The target is a bacterial histidine phosphatase family protein.

Target sequence: MLTYKIHILRHGLTQANLEGRYIGRSDPPLCEQGRAQIRELVAECEYPSVQHVYTSPLLRARQTAEMIYPSQEQEAVDKLRELDFGDFEGRTAAQLEHDEAFRAWIAAPPSARTPNGESGTDLLGRAVEALAYIFAQMMEQRMTDVAVVTHGTLIMNLLAAMGLPQRGLLRWNTQPGAGYTLLLTPQMWMRDRKFEVYGQIPFRCM

Starting nanobody, numbered sequentially along the chain: QVQLQESGGGLVQPGGSLRLSCAASGTSFALLDMGWYRQAPGKERELVASINFDYATKYAESVEGRFTISRDNVKNTLYLQMNSLKPEDTAMYYCRDETFGSWGQGTQVTVSS

Folding the sequences together gives this model.
Amino acid sequence: MLTYKIHILRHGLTQANLEGRYIGRSDPPLCEQGRAQIRELVAECEYPSVQHVYTSPLLRARQTAEMIYPSQEQEAVDKLRELDFGDFEGRTAAQLEHDEAFRAWIAAPPSARTPNGESGTDLLGRAVEALAYIFAQMMEQRMTDVAVVTHGTLIMNLLAAMGLPQRGLLRWNTQPGAGYTLLLTPQMWMRDRKFEVYGQIPFRCM
Amino acid sequence: QVQLQESGGGLVQPGGSLRLSCAASGTSFALLDMGWYRQAPGKERELVASINFDYATKYAESVEGRFTISRDNVKNTLYLQMNSLKPEDTAMYYCRDETFGSWGQGTQVTVSS
Repeated sequence: MLTYKIHILRHGLTQANLEGRYIGRSDPPLCEQGRAQIRELVAECEYPSVQHVYTSPLLRARQTAEMIYPSQEQEAVDKLRELDFGDFEGRTAAQLEHDEAFRAWIAAPPSARTPNGESGTDLLGRAVEALAYIFAQMMEQRMTDVAVVTHGTLIMNLLAAMGLPQRGLLRWNTQPGAGYTLLLTPQMWMRDRKFEVYGQIPFRCM
Repeated sequence: QVQLQESGGGLVQPGGSLRLSCAASGTSFALLDMGWYRQAPGKERELVASINFDYATKYAESVEGRFTISRDNVKNTLYLQMNSLKPEDTAMYYCRDETFGSWGQGTQVTVSS
């Protein structure tokens, strides 16, 4: 029985990220600093070789995938979008400092919903569907290694719920352009809806 | 409310290195924007470096290229790696929660010729 690897990655920085703004549904491009950081990672580190690349449809994820895997065509998967931050979109923590909903959201369990946005549970549900689709494609087409370029909040929720070893949500936070290799088998997935978190990517950084 | 405790300060020769740590207690450290500030005798407190919840960093011009801010969200710890230290870096260094405004009590760094 084959072991399948999904190499899941967070997109690079946008200007909104530099300014500390929450972005989910918003579609800004990578900023110059974000591009420079990805170029440095590609030059100094190794990313796994893959047979196919899946991306969030958002520009920042697609641009990141183009920089890391420039010779691969991308397949956009709508359910790989970032958490919809609702009323917090475009706002900074400083701007939200005295907002009661924001303070409650920061203090709350990961399942808390932003006003007019998504909860972690909503996000997890669609992330699992995306992963199921990707894994089914891998088995059908005998692909043992694929890349998934997506967003920080999605990665954290997916790994917290389904990853082994079991760790809390905030233990899976992910730096721009970085991520994790997930190891899947049909037995683990079908029986338990679990995968192993094998290691961090990129690797062998100089 | 987060509580902050700095450590790692000390006496060092010019050109030397120190690594400051700031231990945060309380929940939600990974969601906070964090910063290092310093205050030299007779001067105002100034930002040295910051790192937001998204890992975006900013540095004061006087330390760029020499200092590196980082965070370990598993250990709830903020770091400042200070290389190529100069006498002008002598100050009390403070950790700050940039989101809600909490301060640590500070750790002294002294760079003597």

All structures and binding effects described here come from computation rather than experiment.

The first mutant is S28A, in the binder's CDR1, where Ser28 hydrogen-bonds to the backbone of target Ile106. It is far inferior by the score and has no reliable pose. Alanine removes the hydroxyl and offers little packing in return, which may explain the loss. The starting design remains the parent sequence.

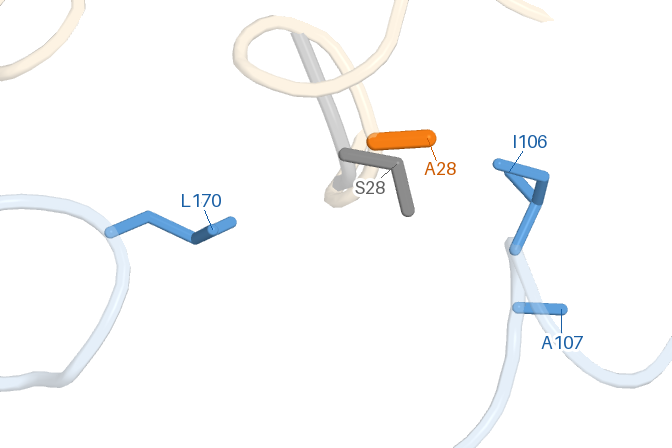
S28A overlaid on the parent's pose near Ile106 and Leu170, with the old side chain gray, the new one orange and target residues blue. Throughout, dashed lines are the polar contacts of just the one model drawn; the text follows the consensus of the predictions, so the two can differ.

T99Y replaces a CDR3 threonine that only grazes target Ala93 and Glu97. By the score the mutant is far inferior, and it cannot be placed with confidence. A tyrosine ring may be too bulky beside this helical surface.

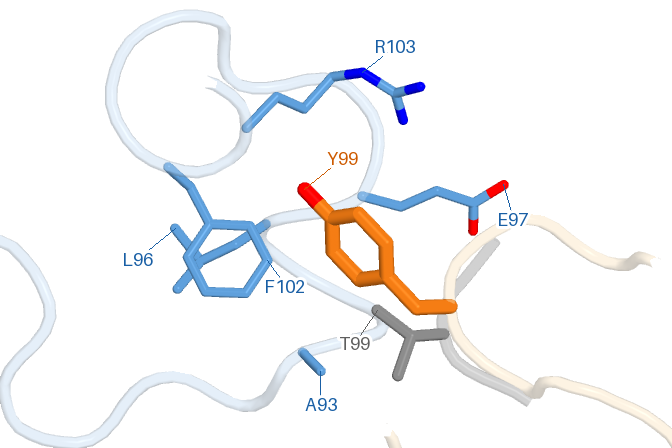
T99Y overlaid on the parent's pose near target Ala93 and Glu97.

N52Y/F53G/Y55A alters CDR2. Asn52 hydrogen-bonds to the backbone of target Asn17, Phe53 rests against target Gly20 and Tyr22, and Tyr55 hydrogen-bonds to target Asn173 while packing there and on Gln175 and Pro176. The result is far inferior, with no dependable pose. Losing two rings and a small polar side chain together probably strips the loop of its fit.

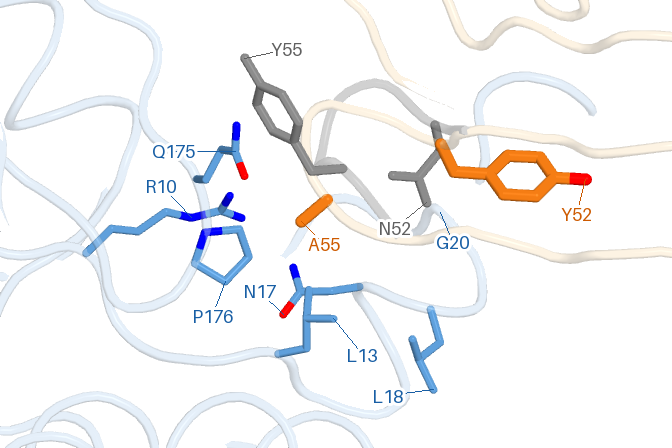
Y55A and N52Y overlaid on the parent's pose near target Asn17, Gln175 and Pro176.

L31W/Y55R/F100Y touches all three CDRs: Leu31 lies against target Ile106, Tyr55 covers target Asn173, Gln175 and Pro176, and Phe100 brushes target Glu97 and Arg103. This mutant also scores as far inferior and lacks a clear pose. Arginine at 55 could be repelled by nearby target Arg10, though the other substitutions may share the blame.

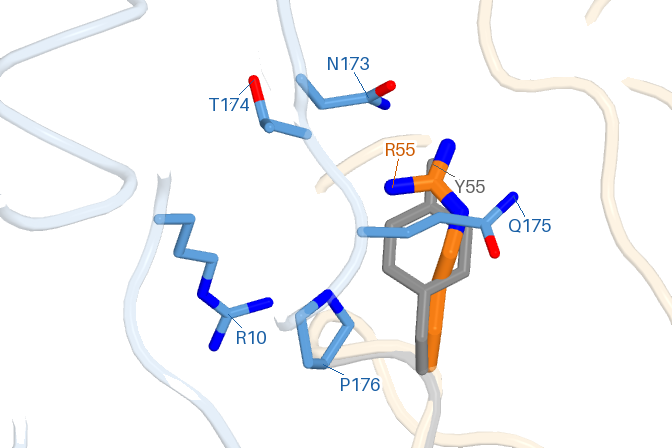
Y55R overlaid on the parent's pose near target Arg10, Asn173 and Pro176.

F53R/Y55W exchanges the two CDR2 rings, Phe53 on target Gly20 and Tyr22 and Tyr55 on the target's Asn173 loop. It is superior by the score and becomes the parent sequence. Arg53 keeps the packing on Tyr22 and adds a hydrogen bond to the Gly20 backbone, while Trp55 packs on Gln175 and Pro176 without the bond to Asn173. Binder Ser28 and Leu31 lose their contacts with target Ile106, and Asp54 loses its backbone hydrogen bond to target Arg10. Arginine's added bond and the broader indole ring plausibly outweigh these losses, but their shares cannot be separated.

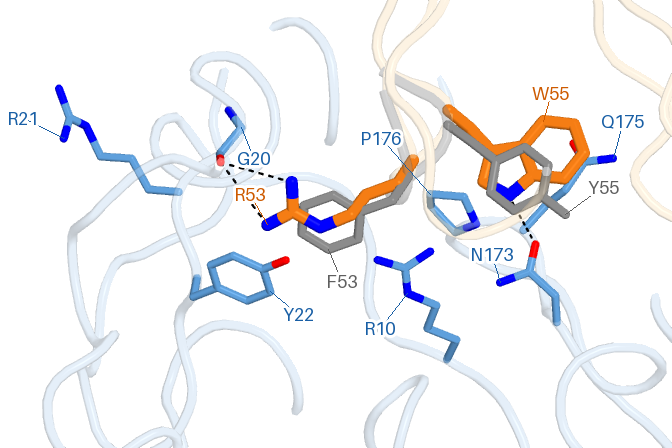
Y55W and F53R with target Gly20, Tyr22, Gln175 and Pro176.

In A30T/N52T/T99A, binder Ala30 starts in slight contact with target Leu170, Asn52 bonded to the target Asn17 backbone, and Thr99 just reaching target Ala93 and Glu97. The score ranks the mutant inferior. Positions 30 and 99 stay marginal, and Thr52 only skims Asn17, Leu18 and Gly20. Binder Ala56 gains target Leu13, but Leu31 leaves target Leu170. Threonine may be too short to preserve the hydrogen bond at 52.

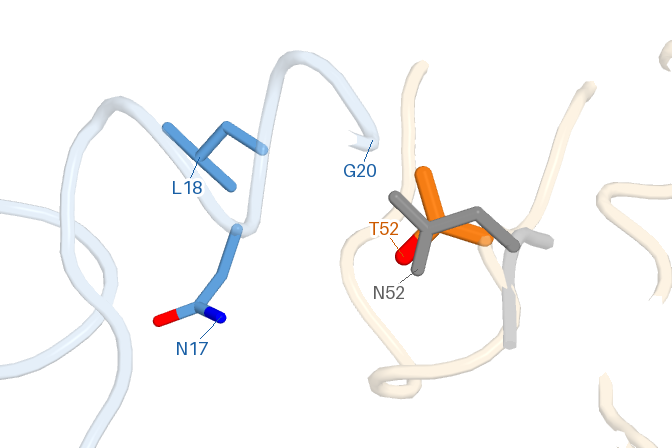
N52T with target Asn17, Leu18 and Gly20.

L31M/T99G/F100L changes Leu31, now packed on target Leu170, and two CDR3 residues that lightly touch target Ala93, Glu97 and Arg103. It proves inferior. Met31 packs on target Trp105 instead, and Gly99 and Leu100 make only faint contacts. The contacts give no clear cause, although glycine could loosen CDR3.

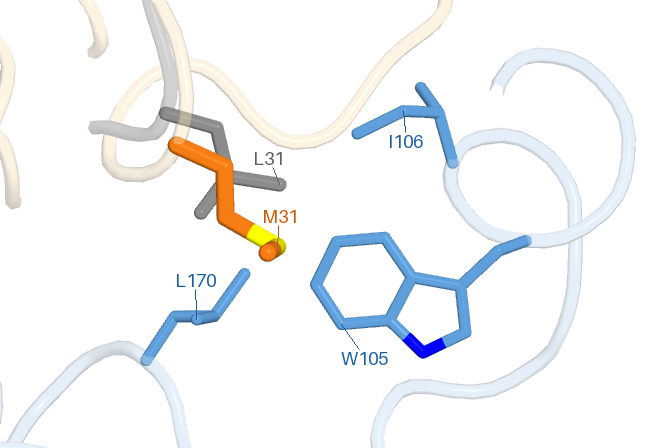
L31M with target Trp105, Ile106 and Leu170.

N52L/A56I replaces Asn52, the partner of the target Asn17 backbone, and Ala56, which sits on target Leu18. The mutant is far inferior by the score, and its placement is uncertain. Leucine's side chain cannot hydrogen-bond, and two larger residues may also crowd the loop.

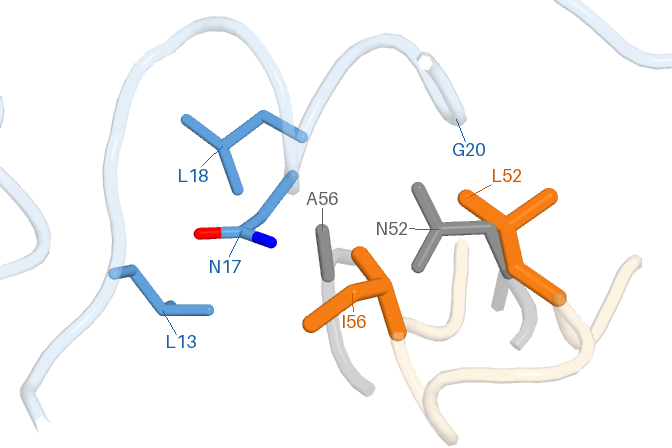
A56I and N52L with target Leu13, Asn17 and Leu18.

R53T/T99S/F100Y alters Arg53, which engages target Gly20 and Tyr22, along with Thr99 and Phe100 at the fringe of target Ala93, Glu97 and Arg103. It comes out far inferior, without a trustworthy pose. Threonine probably lacks the reach of arginine, though the CDR3 substitutions may contribute.

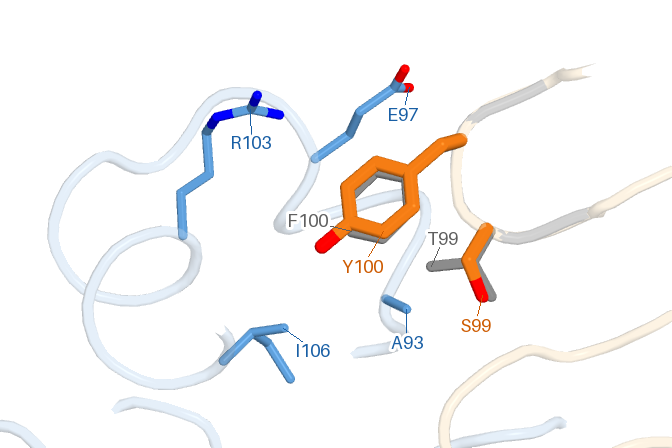
F100Y and T99S overlaid on the parent's pose near target Ala93, Glu97 and Arg103.

R53S/F100I again replaces the arginine on target Gly20 and Tyr22, together with the phenylalanine grazing target Glu97 and Arg103. By the score it is far inferior, and no convincing pose emerges. Every mutant so far with a short residue at 53 fares badly, suggesting a need for length, although each carries other substitutions.

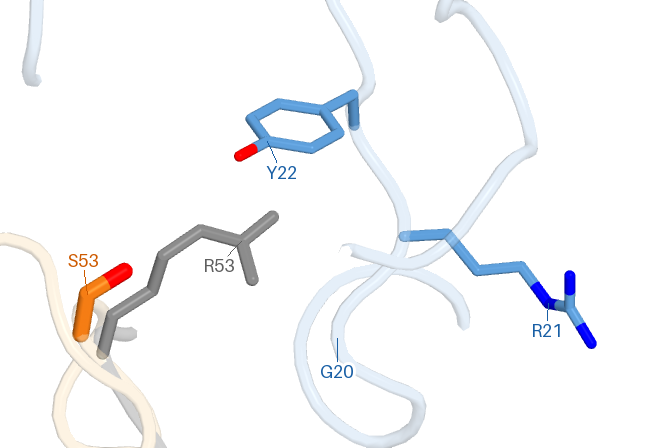
R53S with target Gly20, Arg21 and Tyr22.

A56V enlarges the CDR2 alanine that packs on target Leu18. This mutant is superior and is carried forward as the parent sequence. Val56 contacts both Leu13 and Leu18 of the target; elsewhere, binder Leu31 regains target Ile106 and Thr99 packs on target Ala93. Two extra methyl groups likely fill space between the leucines, and here the gain belongs to a single substitution.

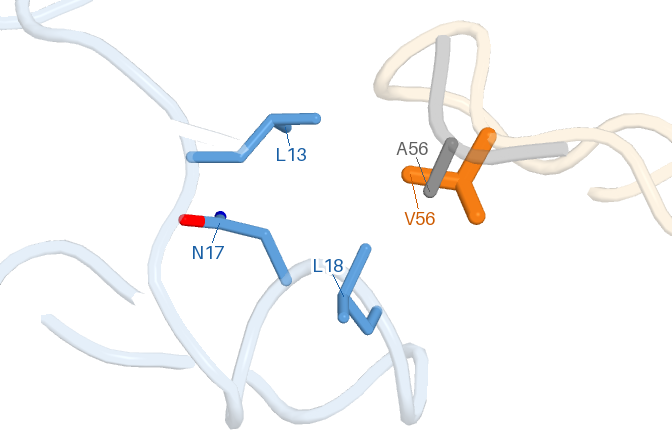
A56V with target Leu13, Asn17 and Leu18.

R53M/D54N/W55Y spans the middle of CDR2. Arg53 holds target Gly20 and Tyr22, Asp54 forms a salt bridge with target Arg10 and a hydrogen bond with target Asn17, and Trp55 lies along target Asn173, Thr174 and Gln175. The mutant is far inferior by the score, with no settled pose. Since the starting design manages with Tyr55, suspicion falls more on neutralizing Asp54 or on methionine at 53.

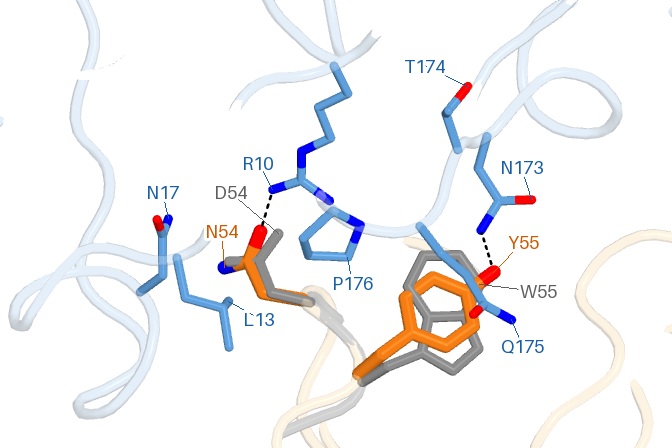
W55Y and D54N with target Arg10, Asn17 and Gln175.

S28D/D54Q replaces Ser28, which in this parent again bonds to the target Ile106 backbone, and Asp54, paired with target Arg10 and Asn17. The outcome is far inferior and the pose unresolved. Glutamine cannot form the salt bridge, and aspartate at 28 may sit poorly beside a backbone carbonyl.

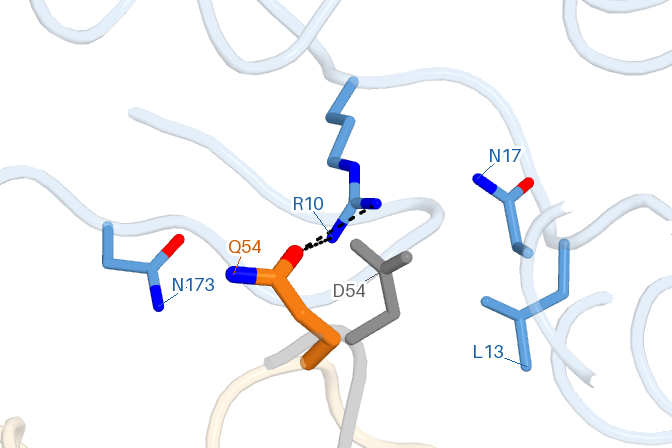
D54Q with target Arg10, Leu13, Asn17 and Asn173.

D54Q alone alters the same contacts with target Arg10 and Asn17 while leaving Ser28 in place. It too is far inferior by the score and yields no reliable pose. This substitution is therefore enough to cause a large loss, probably because a longer, neutral side chain cannot pair with Arg10 as aspartate does.

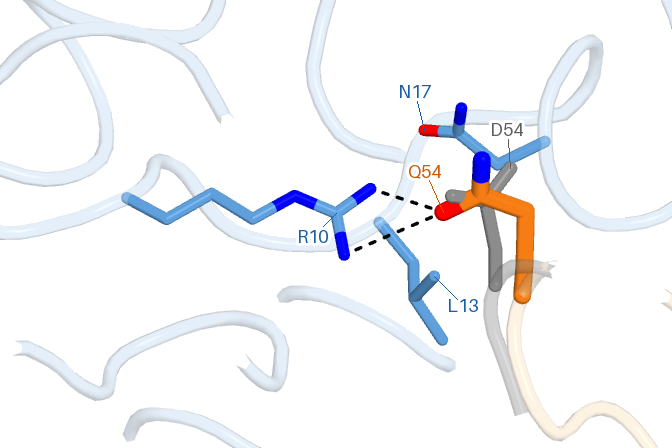
D54Q with target Arg10, Leu13 and Asn17.

S28L/F29Y/G101S changes Ser28, bonded to the target Ile106 backbone, Phe29, which has no consistent contact, and Gly101, which just reaches target Glu97. The score finds it superior, making it the new parent sequence. Leu28 packs on target Leu169, Tyr29 on target Trp105 and Ile106, and Ser101 hydrogen-bonds to Glu97. Binder Leu32 and Thr99 gain target Leu170 and Ile106 respectively, while Leu31 loses Ile106 and framework Asn73 loses a bond to target Asn173. Wider hydrophobic coverage and the new polar contact may both help. The Ser28 hydrogen bond is evidently dispensable in this combination.

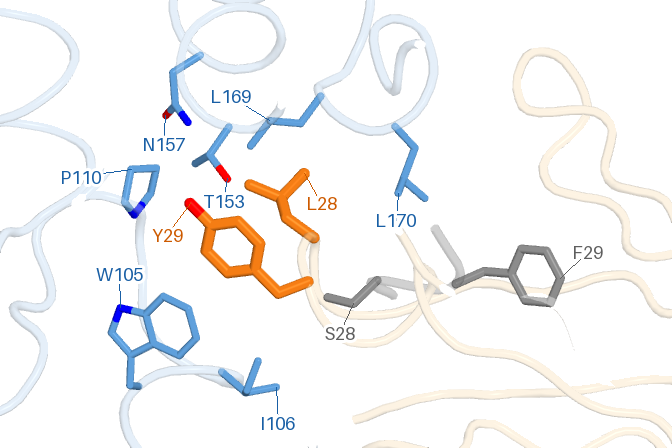
S28L and F29Y with target Trp105, Ile106 and Leu169.

L28N/L32H/F100Y replaces three hydrophobic binder residues: Leu28 on target Leu169, Leu32 on target Leu170 and Asn173, and Phe100, now packed on target Arg103 and Ile106. It is about level by the score, so the parent sequence stays. Asn28 packs on Leu170, His32 only brushes Ile106, and Tyr100 keeps Ile106 and makes a backbone hydrogen bond with Arg103. Binder Tyr29 loses Ile106, but Ala30, Leu31 and Ser101 gain packing on target Leu170, Met156 and Glu97 respectively. Gains and losses seem to cancel.

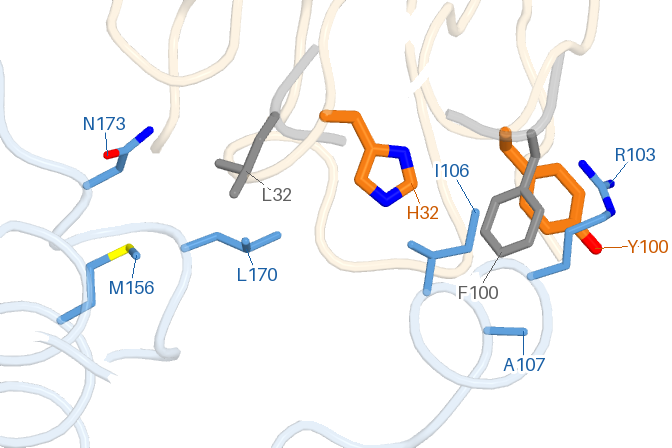
F100Y and L32H with target Arg103, Ile106, Leu170 and Asn173.

L28N/Y29F/F100Y alters Leu28 on target Leu169, Tyr29 on target Trp105 and Ile106, and Phe100 on target Arg103 and Ile106. This mutant is inferior. Asn28 bonds to the backbone of target Ile106 and Ala108, and Tyr100 to that of Arg103 and Ala107, but Phe29 has no lasting contact. Binder Leu32 and Trp55 also lose target Leu170 and Pro176 respectively. The added hydrogen bonds apparently do not repay the lost packing.

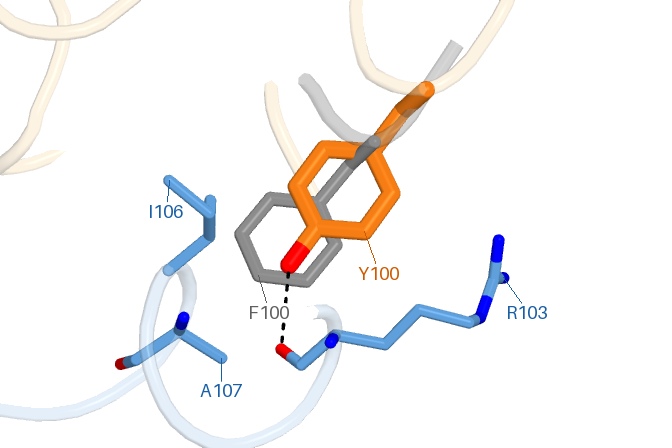
F100Y with target Arg103, Ile106 and Ala107.

L28N/Y29F changes only the CDR1 pair that covers target Leu169, Trp105 and Ile106. By the score it is inferior as well. Asn28 bonds to the Ile106 backbone and packs on target Leu170, while Phe29 again disengages and binder Leu32, Trp55 and Thr99 each lose a packing contact. F100Y is thus not needed for the decline. Because Asn28 is tolerated in the mutant that retains Tyr29, losing the tyrosine is the likelier cause, though that mutant also carries His32.

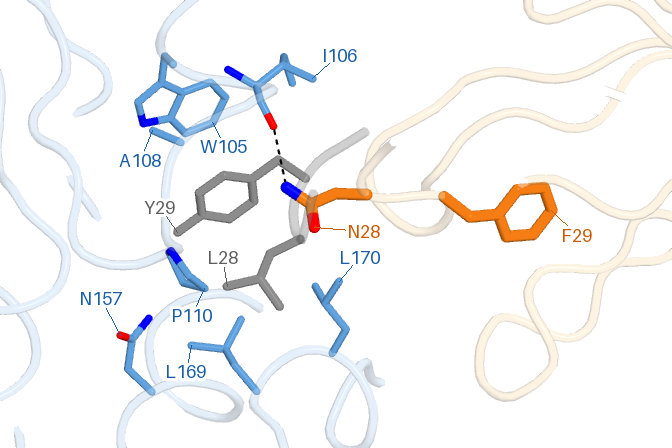
L28N and Y29F with target Trp105, Ile106, Leu169 and Leu170.

The best design overall carries S28L/F29Y/F53R/Y55W/A56V/G101S. It is far superior to the start by the score, and its predicted interface is moderately confident.

Final sequence: QVQLQESGGGLVQPGGSLRLSCAASGTLYALLDMGWYRQAPGKERELVASINRDWVTKYAESVEGRFTISRDNVKNTLYLQMNSLKPEDTAMYYCRDETFSSWGQGTQVTVSS

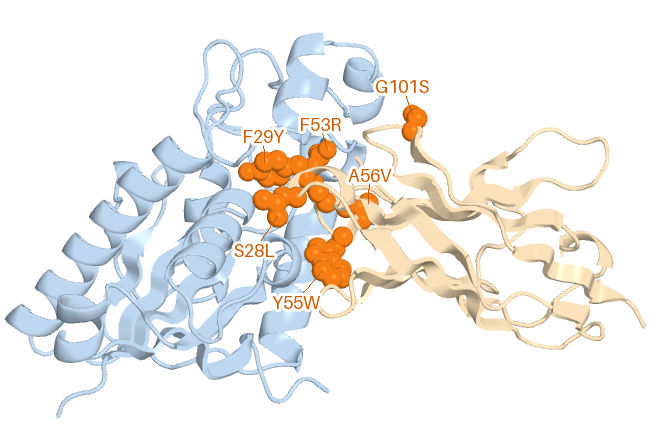
The final complex, with the target pale blue, the binder pale orange and side chains that differ from the start as orange spheres.

For this target, the predictions favor a closely fitted CDR2. The firmest evidence is for aspartate at 54, paired with target Arg10 and Asn17, and valine at 56, against target Leu13 and Leu18. Combined substitutions also support Asn52 at the target Asn17 backbone, a long side chain such as arginine at 53 on target Gly20 and Tyr22, and an aromatic at 55, where tryptophan covers target Asn173, Gln175 and Pro176.

Elsewhere they favor mainly hydrophobic packing: binder Tyr29 on target Trp105 and Ile106, leucines at 28, 31 and 32 on target Leu169 and Leu170, and Thr99 and Phe100 along the target's Phe102 to Ile106 stretch. Binder Ser101 adds a hydrogen bond to target Glu97, and framework Asn73 and Val74 rest on target Arg171. The predictions weigh against neutralizing Asp54, shortening residue 53, replacing Asn52, placing a bulky ring at 99 or alanine at 28, and giving up Tyr29's packing for extra backbone hydrogen bonds.